The target is a copper chaperone from Hyphomicrobiales.

Target sequence: MPYVMRNAEGEICGLCEQPQEGYADEFLANSDSAVVAFLNKPAGVTAVSARQFKLQLLAEGLLDEVDAWVGQQPREVQIAYEYSGTFVMDSPMMKEGFAAMGFTNGQVLEFFTAAAQL

Starting binder sequence: MSEEELEERRIIRESMKEAGRKMKEWMKENGIAESELHKYEGERIVIFVILAREKLRKYRKEVAKKRNQ

Predicted structure:
């Protein structure tokens, strides 16, 4: 039975089994239309393998510069890039960060949808 | 390397710098310390990549438009 978190637009962006005060503390039944809509989100991509992610970077001409950028980052970022098995698109931090940078979820979804075909 | 390829690489590099500045500003506005950046390494990578991708796509549209004039 989910506790929900909402983004700045008021849309459900995550579900928790336990209340997270100030973060995900609004309880909604599993049958609530908003919860059902979130769970029935199109069978679109929420994550891709690291292989798919990097192949998409290669196809778009981004890979070399992203590799170079990672090489200049703290070791923790290098480890995440080198050893993560998957890259995800759908977390609360991602949605807030993209909004702050002026992106829509559609732009992120487009990239991940293309990567998922690889 | 062509002038277009050099400019594309420059755009990607500058976009990554811009994403870094914007992420730091966002973290400051939300009370997230820089010492907590390690919690968001995967998200950082994706956010930075998507910004660079969008800037590059905009540039490529402009180049294609000029070729059609």
């Amino acid at each position: 039975m989910p506790y929900v978190m909402r983004n700045a637009e008021g849309e459900i962006c995550g579900l928790c089994e336990q209340p997270q005060e100030g973060y995900a503390d609004e309880f909604l039944a599993n049958s609530d239309s908003a919860v059902v809509a979130f769970l029935n989100k199109p069978a679109g991509v929420t994550a891709v393998s690291a292989r798919q992610f990097k192949l998409q970077l290669l196809a778009e001409g981004l890979l070399d510069e992203v590799d170079a950028w990672v090489g200049q980052q703290p070791r923790e970022v290098q480890i995440a890039y080198e050893y993560s098995g998957t890259f995800v698109m759908d977390s609360p931090m991602m949605k807030e960060g993209f909004a702050a940078m002026g992106f829509t979820n559609g732009q992120v979804l487009e990239f991940f949808t293309a990567a998922a075909q690889l | 390397m062509s002038e277009e390829e050099l400019e594309e690489r420059r755009i990607i590099r500058e976009s990554m710098k811009e994403a870094g500045r914007k992420m730091k500003e966002w973290m400051k506005e939300n009370g997230i310390a820089e010492s907590e950046l390690h919690k968001y390494e995967g998200e950082r990578i994706v956010i930075f990549v998507i910004l660079a991708r969008e800037k590059l796509r905009k540039y490529r549209k402009e180049v294609a438009k000029k070729r059609n004039q």

All structures and binding effects here are computational predictions, with no experimental measurements behind them.

## Mutant 1

Is binding lost when the starting binder takes the mutation F48L?

Prediction: No, it's gained. Position 48, in the binder's second helix, rests against target W69 as either phenylalanine or leucine, so this contact does not need an aromatic ring. The smaller leucine may let the helices settle differently, since binder M23 and I47 now reach target G97. This mutant becomes the current lead.

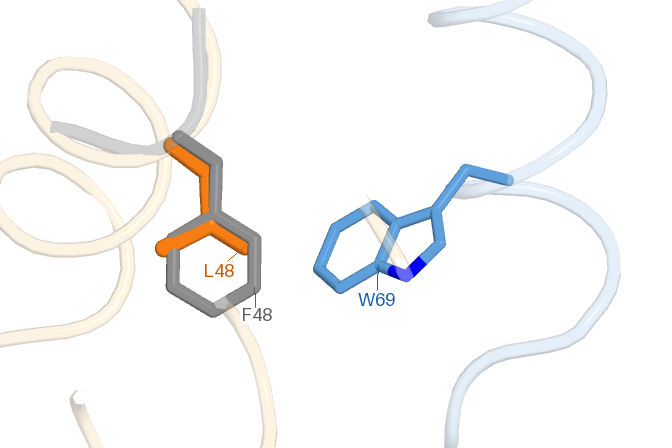
F48L beside target W69, with the old side chain in gray, the new one in orange and the target in blue. Here and below, any dashes link polar atoms that lie close in one sampled model; a bond that most other predictions lack is treated as absent in the text.

## Mutant 2

Would I12L with L56F be considered an affinity-maturing change?

Prediction: No, the pair sharply erodes affinity. Binder position 12, in the first helix, still meets target L62 and E65, and position 56 still meets L62. The new shapes may fit less comfortably around that leucine, but these unchanged partners do not explain so large a drop.

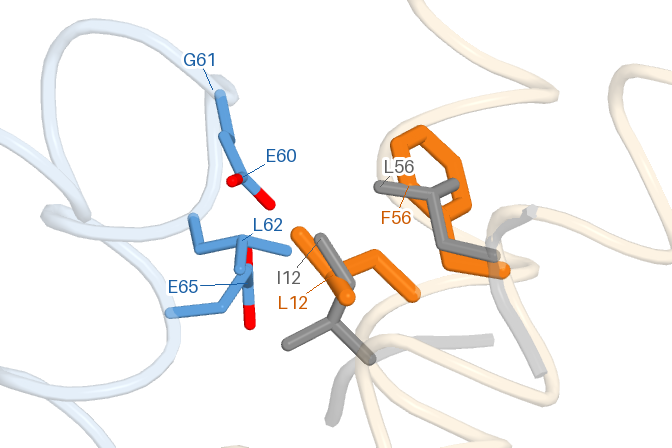
I12L and L56F with target E60, G61, L62 and E65.

## Mutant 3

Is the K22V, G42Y mutant predicted to improve on the current lead?

Prediction: No, it is a long step backward. Binder V22 makes fuller contact with target M101 than the lysine does. Binder G42 only grazes target A80 and F87, whereas tyrosine presses against F87. A ring may be too bulky where glycine allows a close approach, though the two mutations are not tested apart.

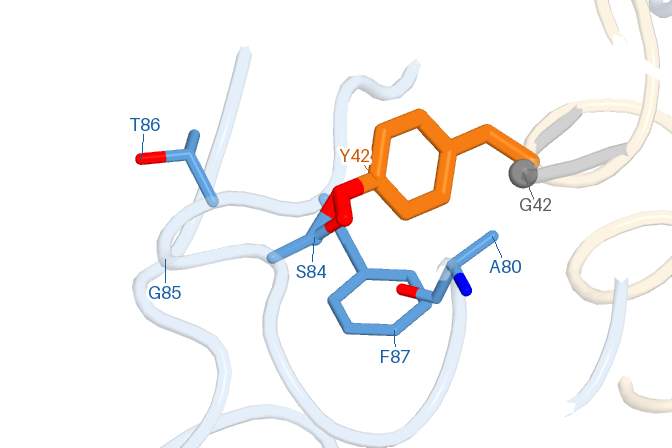
G42Y with target A80, S84, G85, T86 and F87.

## Mutant 4

Is binding lost with E41Q and R53K?

Prediction: Yes, binding declines. Binder Q41 keeps target V77 and adds A80. Binder K53 retains the salt bridge to target E60 and the contact with F111, but gives up L62 and the salt bridge to E110. Lysine is shorter than arginine and has a less extended charged group, which may account for the loss.

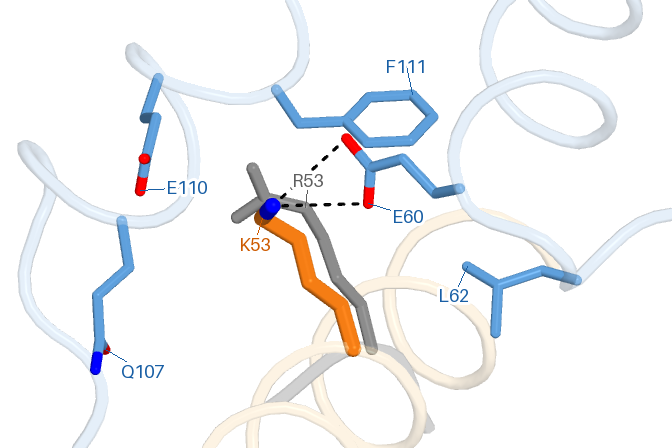
R53K with target E60, L62, Q107, E110 and F111.

## Mutant 5

Would E41L with I47V count as affinity maturation?

Prediction: Yes, the pair matures affinity. Where binder E41 lies against target V77, leucine reaches A80, Y81 and F87, a largely nonpolar patch that plausibly suits it better than a carboxylate. The shorter binder V47 keeps target F98 and trades M94 and G97 for M101. Either mutation could be responsible, and both pass into the current lead.

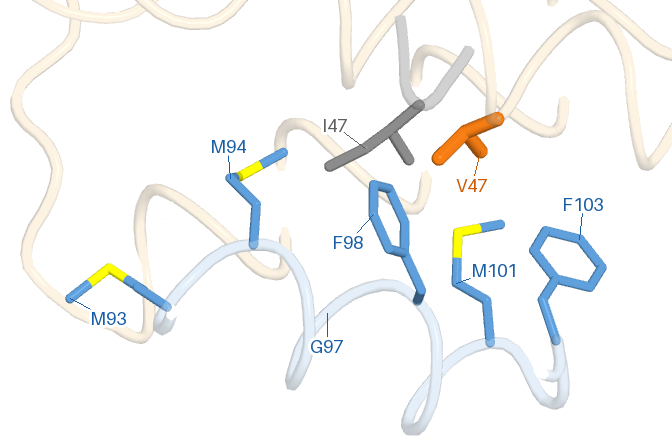
I47V with target M93, M94, G97, F98, M101 and F103.

## Mutant 6

Would you expect Y40Q to improve on the current lead?

Prediction: No, it is a step backward. The ring of binder Y40 lies across target S91 and M94, while glutamine merely brushes M93. A flexible polar side chain probably cannot replace the broad surface that an aromatic ring offers a methionine.

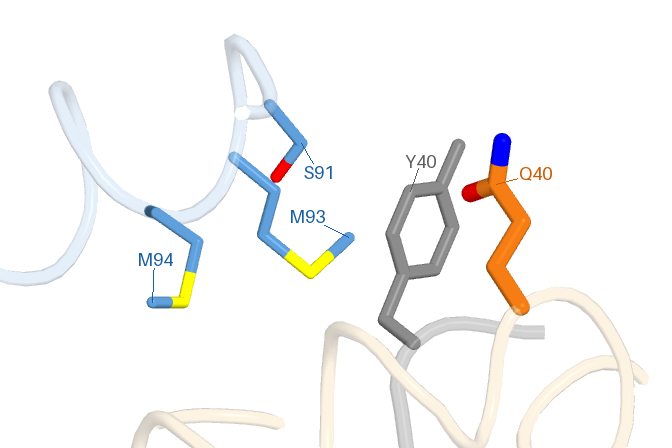
Y40Q with target S91, M93 and M94.

## Mutant 7

Is binding lost with M23L and I50L?

Prediction: No, it's gained. Binder L23 keeps target M94, G97 and M101 but lets go of F98, and binder L50 keeps target F103 and Q107 but lets go of V108. The contacts alone do not explain the gain, although leucine may fit these mostly hydrophobic sites with less strain. Both mutations join the current lead.

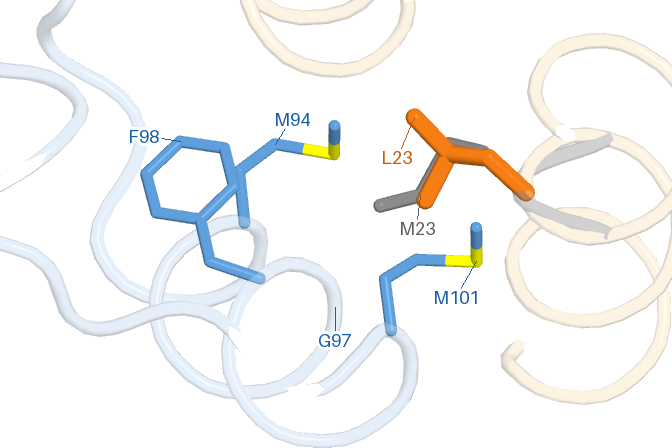
M23L with target M94, G97, F98 and M101.

## Mutant 8

Would G20E with E43M be considered affinity-maturing?

Prediction: No, the pair erodes affinity. Binder G20 scarcely reaches target W69, while E20 leans on it and forms a hydrogen bond. Binder M43 sits among target M93, M94, G97 and F98, but lacks the hydrogen bonds that E43 makes to the backbone of target D90 and S91. That loss may outweigh the new contacts.

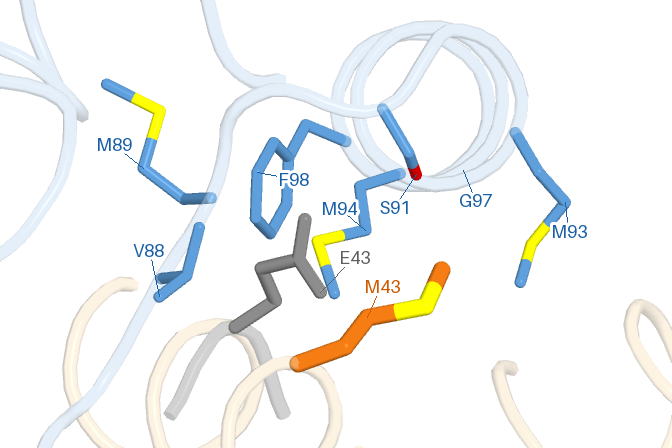
E43M with target M89, S91, M93, M94, G97 and F98.

## Mutant 9

Against this target, is the G20M, L50F mutant an improvement on the current lead?

Prediction: No, it is a large step backward. Binder M20 settles against target W69. Binder F50 keeps target F103, leaves Q107 and extends to F98, V108, F111 and F112. The binder also shifts its position on the target, suggesting that one or both larger side chains find room only by disturbing the wider fit.

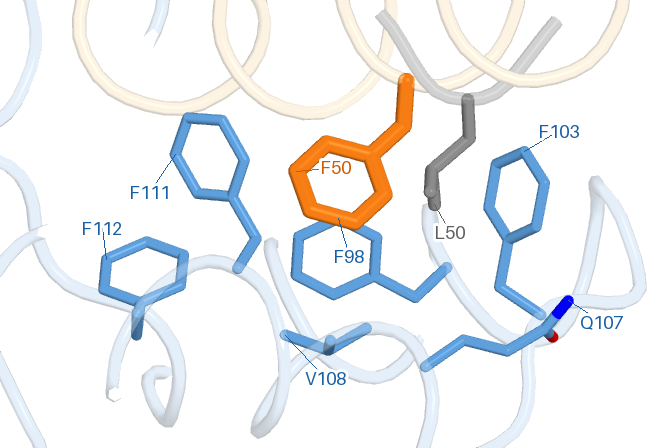
L50F with target F98, F103, Q107, V108, F111 and F112.

## Mutant 10

Is binding lost with G42W and V46I?

Prediction: Yes, binding declines steeply. Unlike glycine, binder W42 presses into target F53, Y81, S84 and F87, with a hydrogen bond to S84. Binder I46 keeps target F53 and F112 but exchanges V108 and F111 for F98. As with G42Y, crowding at position 42 is plausible, but a second mutation again prevents a firm assignment.

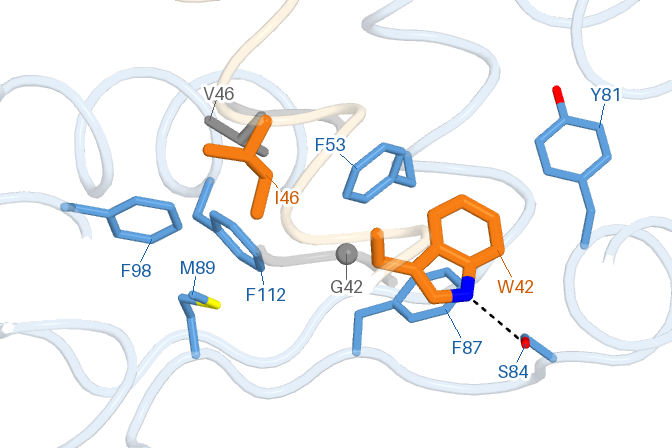
G42W and V46I with target F53, Y81, S84, F87, F98 and F112.

## Mutant 11

Would G20E with V46T qualify as an affinity-maturing change?

Prediction: No, the pair greatly erodes affinity. Binder E20 again gains a hydrogen bond to target W69. Binder T46 keeps target F112 and adds F98, but loses F53, V108 and F111. Threonine is about the size of valine, so the likely cost is placing a hydroxyl in a hydrophobic pocket, though G20E may contribute.

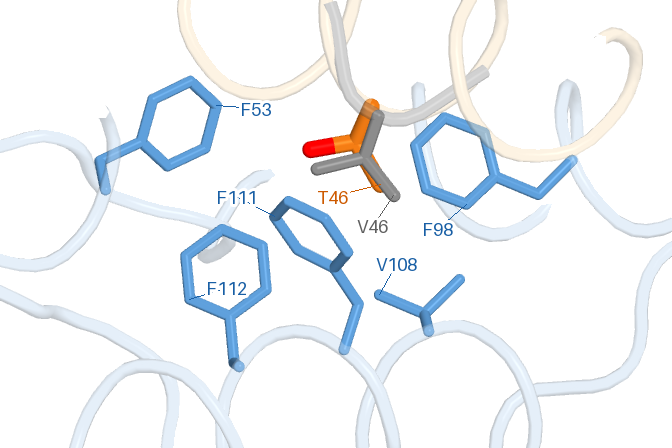
V46T with target F53, F98, V108, F111 and F112.

## Mutant 12

Is the W26H, E43L mutant predicted to outperform the current lead?

Prediction: No, it falls far behind. Binder W26 spans target M93, E96, G97 and A100, whereas the smaller histidine meets G97 and M101. Binder L43 finds nonpolar neighbors, including target M94 and F98, but its side chain cannot hydrogen-bond to the backbone of D90 and S91. Both losses may matter.

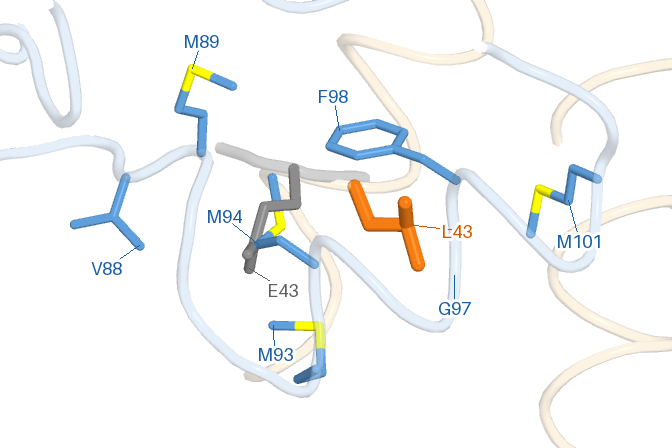
E43L with target M89, M93, M94, G97 and F98.

## Mutant 13

Is binding lost with E43M and V46T?

Prediction: Yes, binding declines. Binder M43 adds target M93 and G97 at the price of the backbone hydrogen bonds, and binder T46 again loses target F53, V108 and F111. The chemistry seems mismatched at both sites, with a nonpolar group replacing a polar anchor and a polar group entering an oily pocket. The drop is milder than for G20E with V46T, so the accompanying mutation matters.

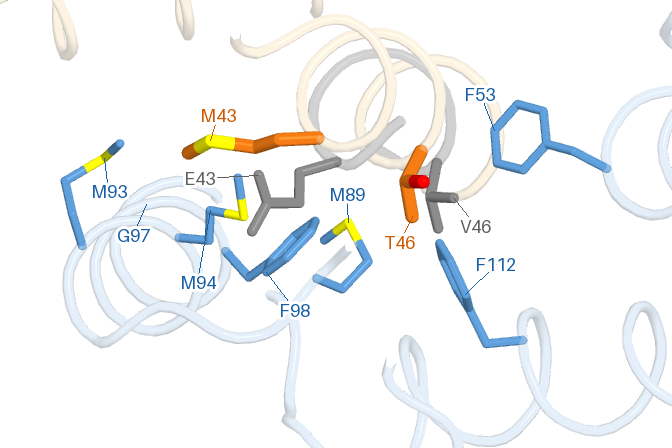
E43M and V46T with target F53, M89, M93, M94, G97, F98 and F112.

## Mutant 14

Would V49A be considered an affinity-maturing change?

Prediction: No, it severely erodes affinity. Binder V49 bridges target L62 and F111, while alanine reaches only F111. Binder M16 also loses its hold on target L62. Trimming the valine probably leaves a gap in this hydrophobic part of the interface.

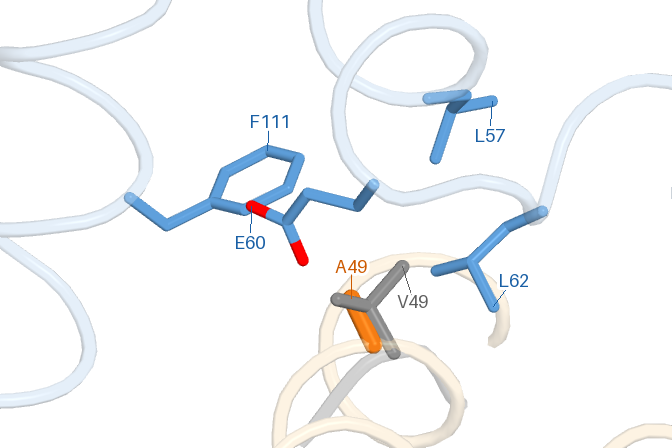
V49A with target L57, E60, L62 and F111.

## Mutant 15

Would you expect E43H with V47W to improve on the current lead?

Prediction: No, it is a major step backward. Binder H43 touches target V88, M93 and M94 without the glutamate's backbone hydrogen bonds. Binder W47 keeps target F98 and M101, loses F103 and spreads over M93, M94 and G97. The binder moves on the target, perhaps to accommodate the much larger tryptophan.

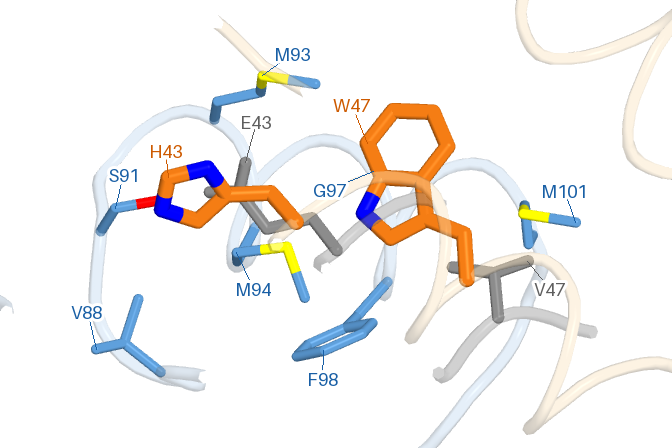
E43H and V47W with target V88, S91, M93, M94, G97, F98 and M101.

## Mutant 16

Is binding lost with I12H and E43R?

Prediction: Yes, binding declines sharply. In the current lead, binder I12 rests on target L62 and E65, and binder E43 hydrogen-bonds to the backbone of target D90 and S91. The mutant cannot be placed reliably on the target, so its contacts are unknown. Added polarity at position 12 and a longer, oppositely charged side chain at 43 are both possible causes.

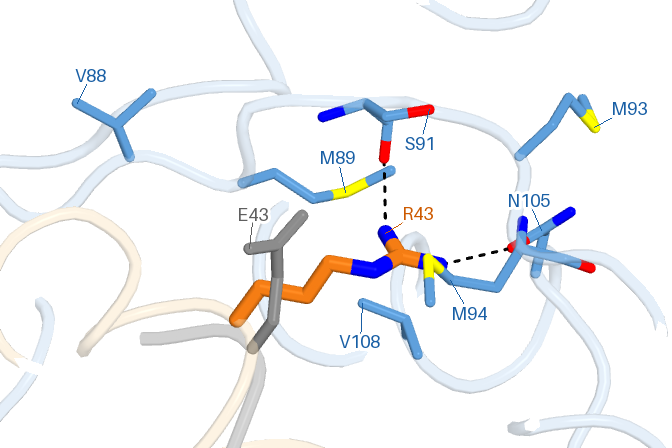
E43R with target V88, M89, S91, M93 and M94.

## Mutant 17

Would V49L count as affinity maturation?

Prediction: No, it erodes affinity. Binder L49 meets target L62 and F111 just as valine does, so the contacts offer no clear cause. Taken with V49A, the result suggests a space sized for valine, where a somewhat larger side chain costs less than a smaller one.

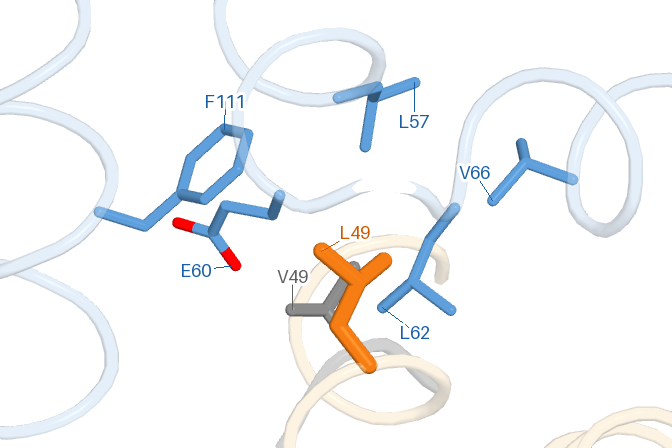
V49L with target L57, E60, L62, V66 and F111.

## Mutant 18

Is the E43D mutant predicted to be an improvement on the current lead?

Prediction: No, it is a large step backward. Binder E43 lies along target M89, M94 and F98 and hydrogen-bonds to the backbone of D90 and S91, despite the nearby negative charge of D90. Aspartate loses these interactions and only skims target V88, S91 and M94. It has the same charge but is one methylene shorter, so reach appears to be decisive.

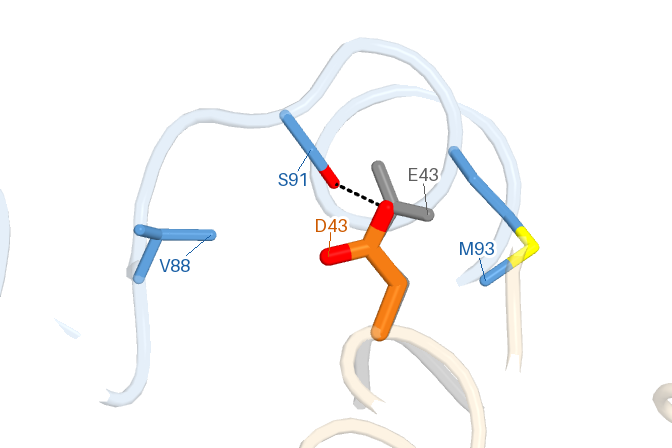
E43D with target V88, S91 and M93, the old binder overlaid on the new pose.

## What the target wants

The best design overall is mutant 7, which carries M23L, E41L, I47V, F48L and I50L. It has a confidently modelled interface and is predicted to bind far better than the starting binder.

Final binder sequence: MSEEELEERRIIRESMKEAGRKLKEWMKENGIAESELHKYLGERIVVLVLLAREKLRKYRKEVAKKRNQ

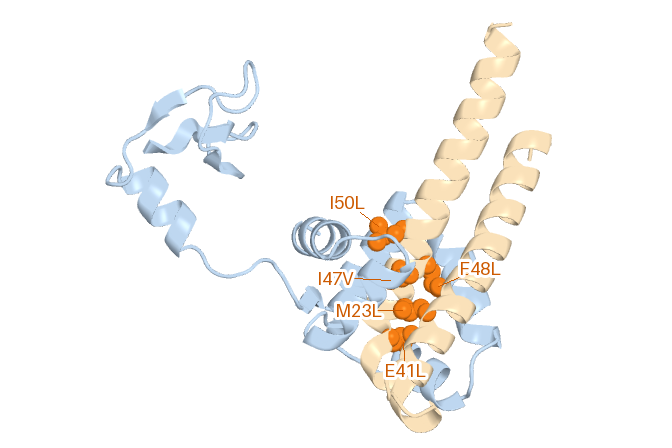
The final complex, with the target in pale blue, the binder in pale orange and the side chains that differ from the start as orange spheres.

The predictions favor a second binder helix lined with medium-sized aliphatic side chains. Binder L41 and I45 cover the patch around target Y81, and binder V46 fills the pocket formed by target F53, V108, F111 and F112. Binder V47, L50 and L51 gather around target F103, binder L48 meets target W69, and binder V49 fits between target L62 and F111. On the first helix, I12 and M16 cover target L62, while L23 and W26 lie along the methionine-rich stretch from target M93 to M101.

Single mutations give the clearest predicted preferences: tyrosine over glutamine at binder position 40, leucine over phenylalanine at 48, valine over alanine or leucine at 49, and glutamate over aspartate at 43, where it reaches the target backbone. Paired mutations more tentatively support keeping binder G20, W26 and G42, along with R53 and its salt bridge to target E60.

The predictions disfavor replacing binder E43, and mutants with large rings at binder positions 42, 47 or 50, or a hydroxyl at 46, also fare poorly. They favor side chains whose size and polarity match the site, even when a bulkier one would touch more of the target.